Client: What is the target?

Consultant: It is a DUF4326 domain-containing protein from Hyphomicrobiales, possibly just one domain of it.

Client: Here are the sequences.

Target: MTPAQPQRLVLSRRRGFDLQAISQALNGLPAKRVSRPGPWGNPFTIEAVMAEMGLSREAAQARAVEAFGRWIAGLPTELAAHGQPPSRETIRAALAGHNLACWCAAGTPCHADILIAIANSVAPD

Starting binder, an 86-residue minibinder: MIEELKKLIDRVEEILDEEEDDEEEKREKFKKKNIDLFLEIIKFLLENGYNQYAAQFLEDNELDFWDVYYTLKEILAEQEQKEANQ

A model of the two together, with the target as the first chain:
Amino acid sequence: MTPAQPQRLVLSRRRGFDLQAISQALNGLPAKRVSRPGPWGNPFTIEAVMAEMGLSREAAQARAVEAFGRWIAGLPTELAAHGQPPSRETIRAALAGHNLACWCAAGTPCHADILIAIANSVAPD
Amino acid sequence: MIEELKKLIDRVEEILDEEEDDEEEKREKFKKKNIDLFLEIIKFLLENGYNQYAAQFLEDNELDFWDVYYTLKEILAEQEQKEANQ
């Protein structure tokens, strides 16, 4: 038996969508939503990045995720400050072993991928 | 609070069954049409200590009733688990 690997899930605007059922069917893991509102949303919104940097929505999405990655690692960003990120310990305690769901389309940049990596990493920093 | 939350979720489900998601203008009209329900949900969140959720819904006009729905369902699941553990 191979340990299940947490995966990114995409939320749906359809009445039949059941996040936990889909997560269970995929790989047996529970799911957590990491979109806004909530403690795990990306504070660098696509709309703010579009306005601040004059980017298309697609480019702004990639830039918002890059900013999230720098912010959560404690590195400077080129964008407006959003306070102190959660610690890696807090992220691991809350999100380890969960599939993570957000609105971002499959194959596009999403901060959920960064959270999965941090929450399920055994490596320091 | 669970009974009130279930009633709010039922009302959200009813309006989501009627939602057409083809155009942004239709989504804007949908939010305005259902503003009373939205405000009831904000009041519920504030009364029950979910201030961060309420603040984010009030500050971010891009959030819609699907975001409301998933948020309320998560709160319900947490509360039901909490009571089952008592």
């Amino acid at each position: 038996m191979t340990p299940a690997q947490p995966q990114r899930l995409v939320l749906s605007r359809r009445r039949g969508f059941d996040l936990q059922a889909i997560s269970q069917a995929l790989n047996g893991l529970p799911a957590k939503r990491v979109s806004r509102p909530g403690p795990w949303g990306n504070p660098f919104t696509i709309e703010a990045v579009m306005a601040e940097m004059g980017l298309s929505r697609e480019a702004a999405q990639a830039r918002a995720v890059e900013a999230f990655g720098r912010w959560i690692a404690g590195l400077p960003t080129e964008l407006a400050a959003h306070g102190q990120p959660p610690s890696r310990e807090t992220i691991r305690a809350a999100l380890a072993g969960h599939n993570l769901a957000c609105w971002c389309a499959a194959g596009t940049p999403c901060h959920a991928d960064i959270l999965i990596a941090i929450a399920n990493s055994v490596a320091p920093d | 609070m669970i009974e009130e939350l279930k009633k709010l979720i039922d009302r959200v489900e009813e309006i989501l069954d009627e939602e057409e998601d083809d155009e942004e203008e239709k989504r804007e009209k949908f939010k305005k049409k259902n503003i009373d329900l939205f405000l009831e949900i904000i009041k519920f969140l504030l009364e029950n200590g979910y201030n961060q959720y309420a603040a984010q819904f009030l500050e971010d006009n891009e959030l819609d009733f699907w975001d409301v729905y998933y948020t309320l369902k998560e709160i319900l699941a947490e509360q039901e688990q909490k009571e089952a553990n008592q």

Where is the site?

Consultant: Mostly on the target's loops: Ser12, Arg13, Arg14, Arg15, Phe17, Arg36, Pro37, Gly38, Pro39, Thr45 and Trp103, joined by Arg33 on a strand and Glu47 on a helix. The binder meets it chiefly with helices 3 and 4 and the loop between them. Structures and outcomes here are computed rather than measured, with each substitution's effect inferred from the predicted interface. Every round is compared with the template, the best design so far.

Client: What does Y53M + D60E do to the starting binder?

Consultant: It is predicted to be damaging. In helix 3, the binder's Tyr53 lies against target Pro37 and Gly38, whereas methionine only grazes Pro37. Loop residue 60 keeps its salt bridge to target Arg36 as glutamate. Losing a flat ring against the proline may be the cost, though the substitutions are not separated.

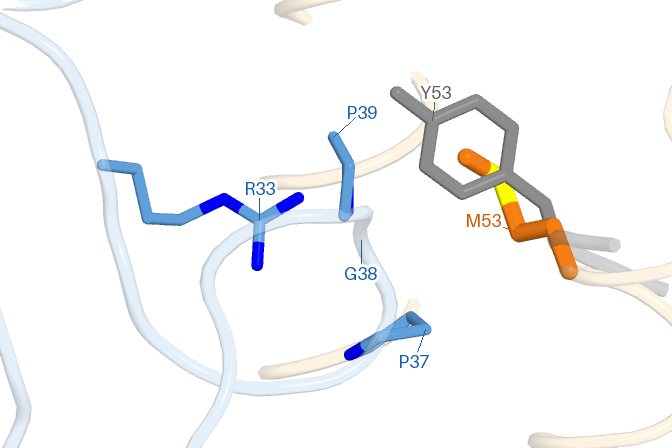
Y53M beside target Arg33, Pro37, Gly38 and Pro39, with the old side chain gray, the new one orange and target residues blue. Throughout, dashed lines are the polar contacts of just the one model drawn; a bond that most other predictions lack is treated as absent in the text.

Client: And E13R + Q56E?

Consultant: That pair comes out behind in the prediction. The binder's Glu13, in helix 1, packs against target Arg15 and hydrogen-bonds to it through backbone. Arginine hardly reaches it and brings a like charge, and binder Trp66 also loses target Arg14 and Arg15. In helix 3, Glu56 preserves glutamine's packing on target Pro37 and its hydrogen bond to the Gly38 backbone.

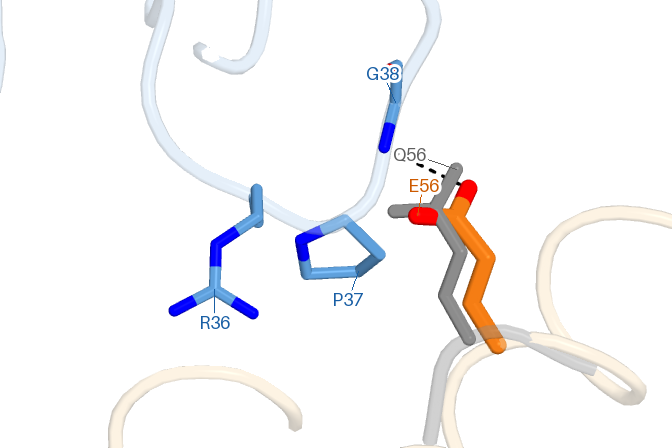
Q56E with target Arg36, Pro37 and Gly38.

Client: How about Y53W + E62K?

Consultant: This is a poorer predicted binder. Tryptophan shifts to target Gly38 and Pro39, giving up Pro37. Lysine in the binder's loop removes a like-charge pairing with target Glu47 but forms no salt bridge. Any electrostatic relief seems insufficient to offset the other changes.

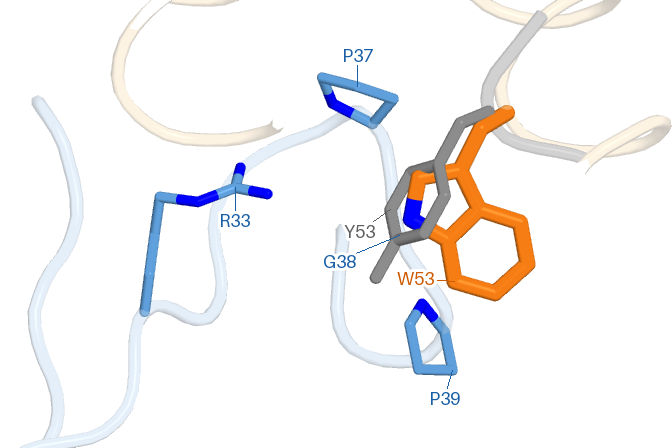
Y53W with target Arg33, Pro37, Gly38 and Pro39.

Client: What happens with L16K + Y53Q?

Consultant: It is expected to reduce affinity. The binder's Leu16, in helix 1, only brushes target Arg15, and lysine makes no lasting contact. Gln53 still covers target Pro37 and Gly38, but binder Glu13 and Trp66 lose packing on target Arg15 and Arg14, respectively. Tyrosine's ring may fit best at 53, although every replacement has a companion substitution.

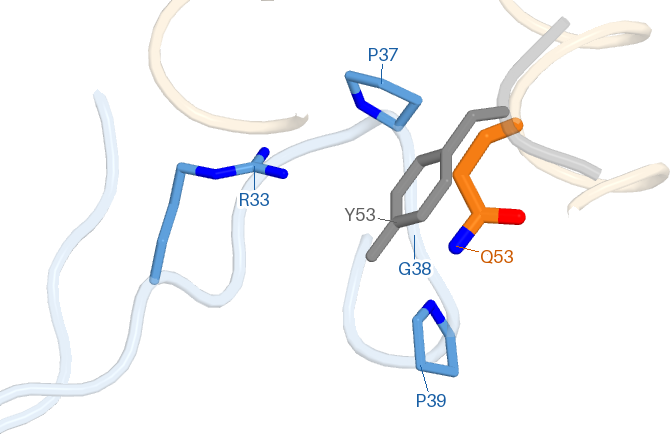
Y53Q with target Arg33, Pro37, Gly38 and Pro39.

Client: What about W66E + T71D, in helix 4?

Consultant: The prediction puts it far behind, with no reliable bound arrangement. In the template, Trp66 packs against target Arg13, Arg14, Arg15 and Trp103, while Thr71 hydrogen-bonds to target Arg33. Acids might seem natural partners for arginines, but an indole ring offers broad packing and potential cation–pi attraction, which a carboxylate probably cannot replace.

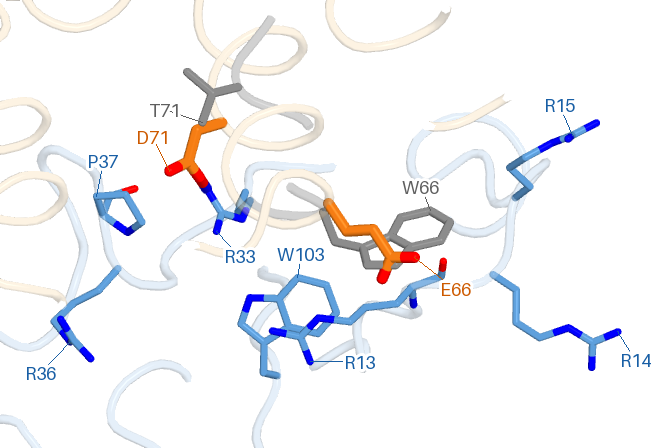
W66E + T71D with target Arg13, Arg14, Arg15, Arg33, Arg36, Pro37 and Trp103.

Client: And L39K + Q56I?

Consultant: That is predicted to be severely damaging, and the binder's placement becomes uncertain. Isoleucine cannot make a side-chain hydrogen bond to target Gly38. Binder Leu39, in helix 2, has no regular target contact, so a charge there might instead disturb the fold. Either could be responsible.

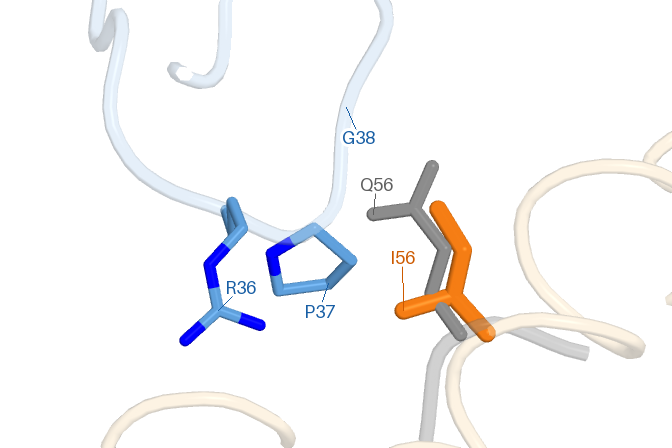
Q56I with target Arg36, Pro37 and Gly38.

Client: What of N51E + N61P?

Consultant: Predicted affinity falls. Neither position, in helix 3 and the following loop, holds a target contact before or after. Binder Leu63 does lose its packing on target Arg36, perhaps because proline constrains the loop.

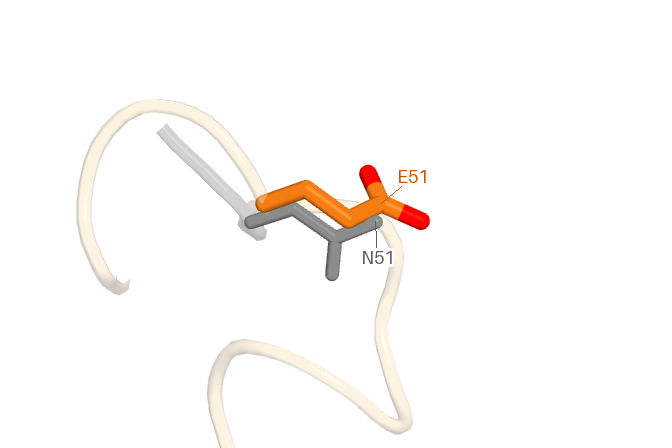
N51E, with no target residue close enough to draw.

Client: How does F30L + F57L fare?

Consultant: It is predicted to be advantageous and becomes the template. Position 30, in helix 2, stays away from the target. In helix 3, Leu57 packs on target Pro37 as phenylalanine does. Binder Arg27 gains packing on target Arg13, while binder Glu74 loses packing on target Arg33. Smaller hydrophobic side chains may let the helices settle better, but the contacts give no clear explanation.

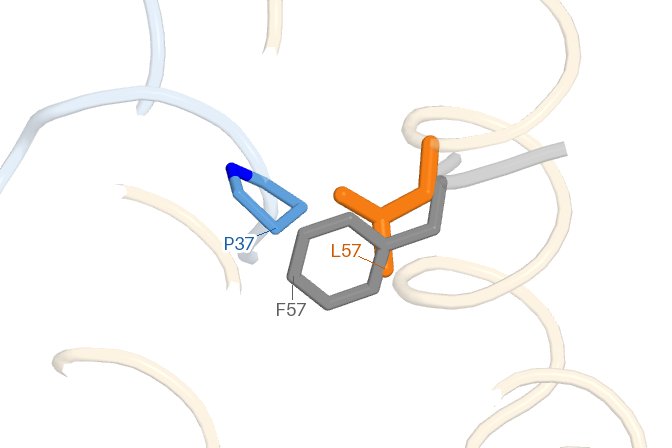
F57L with target Pro37.

Client: On that template, what does F38W + E74D do?

Consultant: It is expected to enhance affinity, so both substitutions carry forward. Binder position 38, in helix 2, has no consistent target contact either way. In helix 4, Asp74 retains glutamate's salt bridge to target Arg33. A shorter acid may hold that bridge with less flexibility, or tryptophan may improve the binder's internal packing. The contacts cannot distinguish these ideas.

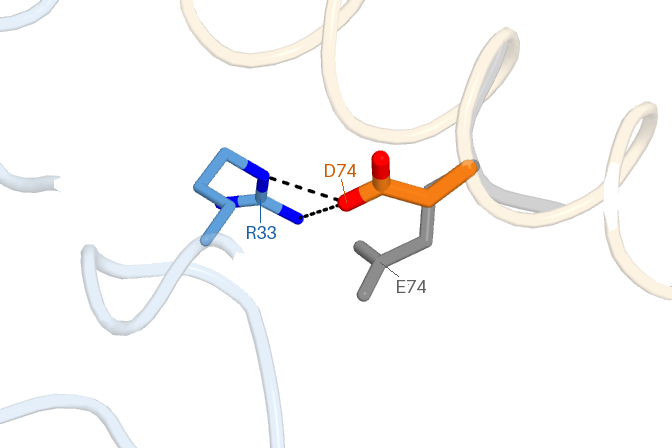
E74D with target Arg33.

Client: And I42V + E47D?

Consultant: The pair is predicted to be tolerated, with essentially no change, and the template stays. Both are conservative substitutions in the binder's helix 2, without a persistent target contact before or after.

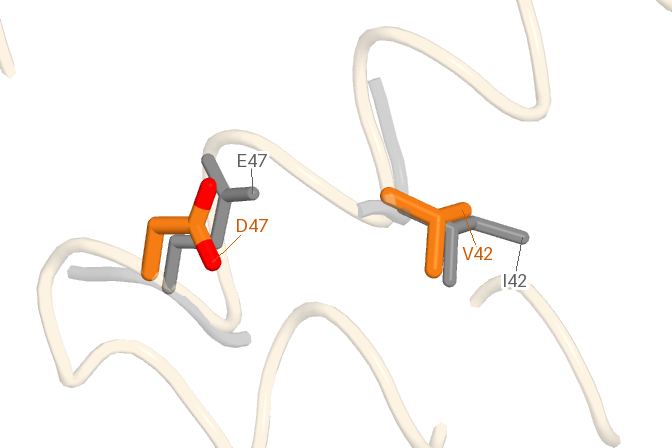
I42V + E47D, with no target residue close enough to draw.

Client: What about D60E + W66D?

Consultant: It is a much poorer predicted binder, with no dependable placement on the target. Glutamate at 60 can bridge to target Arg36, as the first round shows, so suspicion falls on losing Trp66 and its packing against the arginine loop and Trp103. Both designs with an acid at 66 fare similarly, though neither isolates it.

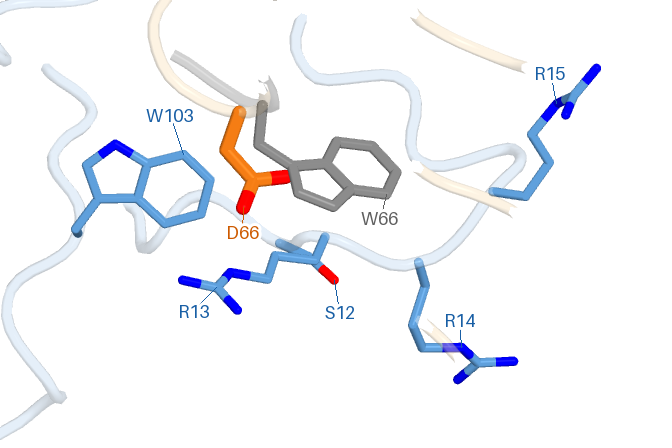
W66D with target Ser12, Arg13, Arg14, Arg15 and Trp103.

Client: How does L57W + E62Q compare?

Consultant: It comes out far behind in the prediction. Trp57 loses leucine's contact with target Pro37, perhaps because it is too bulky to sit there. Gln62 still packs on target Glu47 without the like charge, yet removing that repulsion again fails to rescue a design.

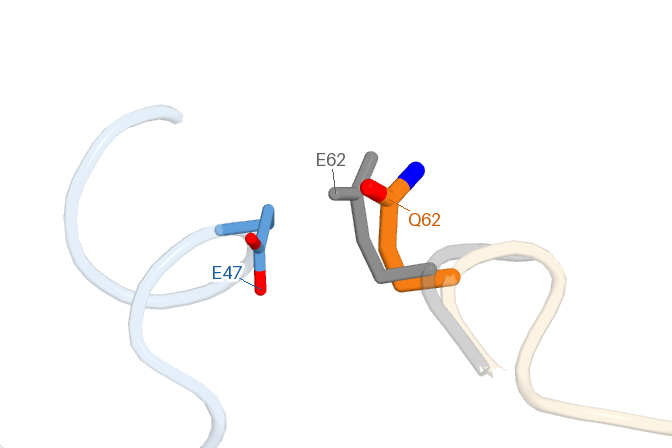
E62Q with target Glu47.

Client: And L57H + T71L?

Consultant: A large drop in affinity is expected. His57 leaves target Pro37, and binder Tyr53 loses that contact too. Leu71 keeps threonine's packing on Pro37 but lacks the hydroxyl to hydrogen-bond with target Arg33. A new salt bridge from binder Glu62 to the target's Arg57 does not compensate. Both the uncovered proline and the lost hydrogen bond may matter.

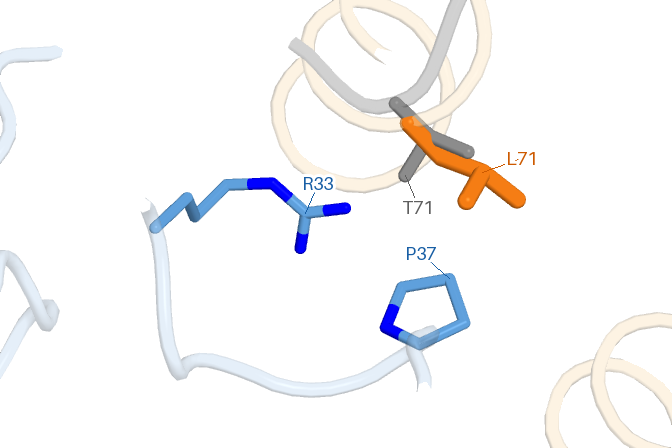
T71L with target Arg33 and Pro37.

Client: What does L63E + Y70W give?

Consultant: A poorer predicted binder. In the binder's loop, Glu63 gains a salt bridge to target Arg36 but abandons leucine's packing on Pro37. Binder Asp60 loses its own bridge to Arg36, suggesting the acids compete, and binder Asp17 loses its bridge to target Arg15. In helix 4, Trp70 keeps tyrosine's hydrogen bond to the target's Ser12 backbone and its packing on Phe17 and Trp103.

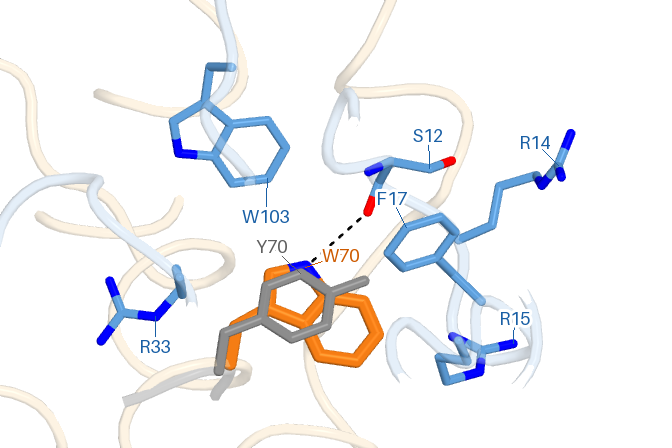
Y70W with target Ser12, Arg14, Arg15, Phe17, Arg33 and Trp103.

Client: What about R27E + Q56E?

Consultant: This is predicted to be damaging. The binder's Arg27, in helix 2, packs on target Arg13 despite their like charges. Glutamate makes no stable contact, and binder Asp22 also loses Arg13. Glu56 keeps glutamine's contacts and adds a salt bridge to target Arg36. Packing around Arg13 may outweigh charge matching, although both designs containing Glu56 trail, so it could share the blame.

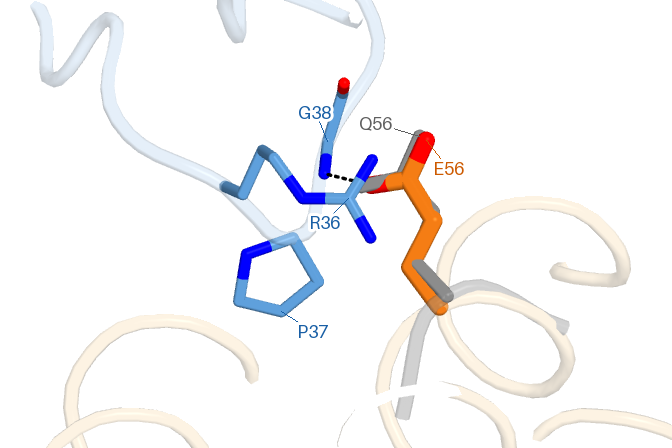
Q56E with target Arg36, Pro37 and Gly38.

Client: And D67E + Y70F, both in helix 4?

Consultant: They are expected to reduce affinity. Glu67 retains aspartate's hydrogen bond to target Trp103, adding a salt bridge to Arg13 and packing on Pro37 and Trp103. Phe70 still packs on target Phe17 and Trp103 and reaches Arg33, but has no hydroxyl for the Ser12 backbone. That hydrogen bond may be worth more than the added contacts.

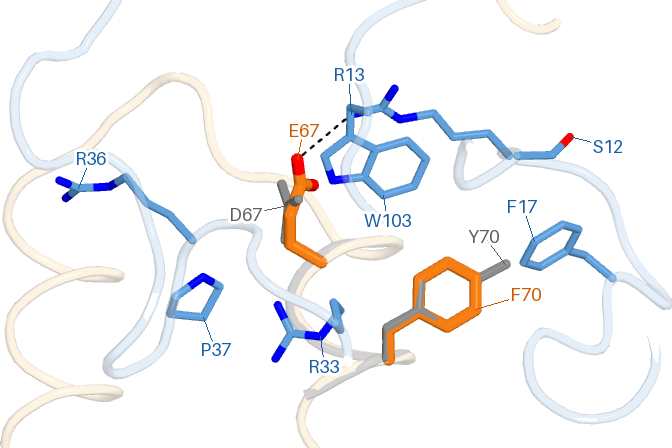
Y70F + D67E with target Ser12, Arg13, Phe17, Arg33, Arg36, Pro37 and Trp103.

Client: What happens with Y50F + L57F?

Consultant: It falls behind in the prediction. Binder loop position 50 has no sustained target contact either way. The restored Phe57 still packs on target Pro37, but binder Tyr53 loses target Pro39 and binder Asp22 loses target Arg13. This fits a preference for leucine at 57, without proving it.

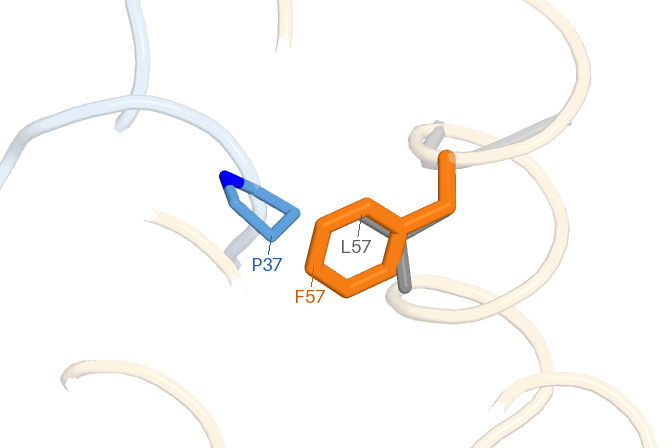
L57F with target Pro37.

Client: And D67N + Y70F?

Consultant: Predicted binding is weaker than the template's. Asn67 loses the hydrogen bond to target Trp103 and only skims its neighbors, while Phe70 again lacks the bond to target Ser12. Both Phe70 designs trail with different residues at 67, which points toward a role for tyrosine's hydroxyl.

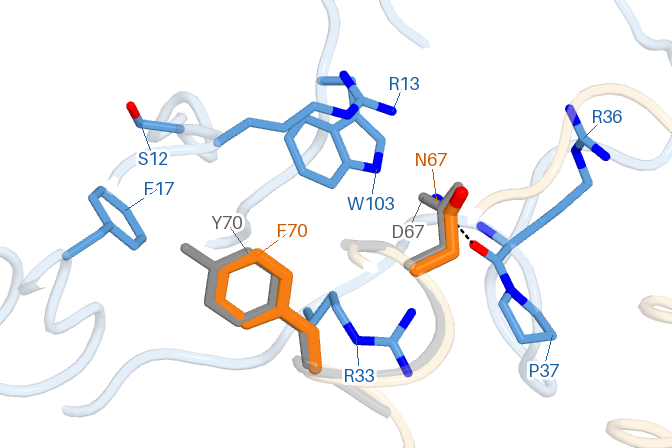
Y70F + D67N with target Ser12, Arg13, Phe17, Arg33, Arg36, Pro37 and Trp103.

Client: Which design is best overall?

Consultant: The one carrying F30L + F38W + F57L + E74D. It is a far better predicted binder than the start, with a confidently modelled interface.

Its sequence: MIEELKKLIDRVEEILDEEEDDEEEKREKLKKKNIDLWLEIIKFLLENGYNQYAAQLLEDNELDFWDVYYTLKDILAEQEQKEANQ

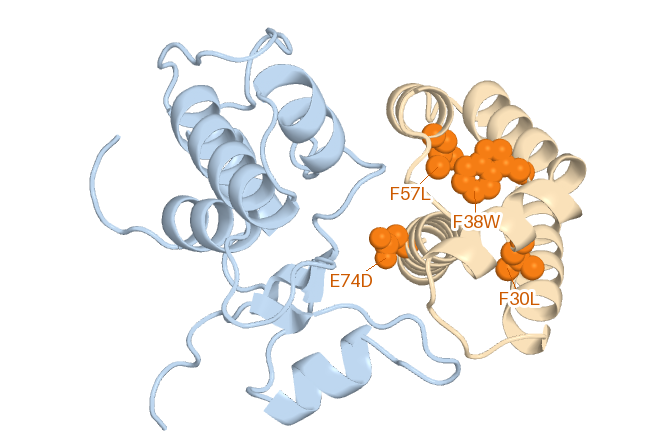
The final complex, with the target pale blue, the binder pale orange and side chains that differ from the start as orange spheres.

Client: So what does this target want from a binder?

Consultant: The predictions favor close packing backed by well-placed polar groups, bearing in mind that substitutions come in pairs. On helix 4, they favor tryptophan at 66 against the target's arginine loop and Trp103, tyrosine at 70 to pack and bond to the Ser12 backbone, and aspartate at 67 for Trp103. Threonine at 71 and aspartate at 74 engage target Arg33.

Around target Pro37 and Gly38, they favor tyrosine at binder position 53, hydrogen-bonding glutamine at 56, and leucines at 57 and 63. Binder Asp17, Asp60 and Asp64 supply salt bridges to target Arg15, Arg36 and Arg13, respectively.

They disfavor designs with an acid at 66, tryptophan or histidine at 57, or side chains unable to hydrogen-bond at 56, 70 or 71. Above all, they argue against trading packing for charge, even on a site this rich in arginine.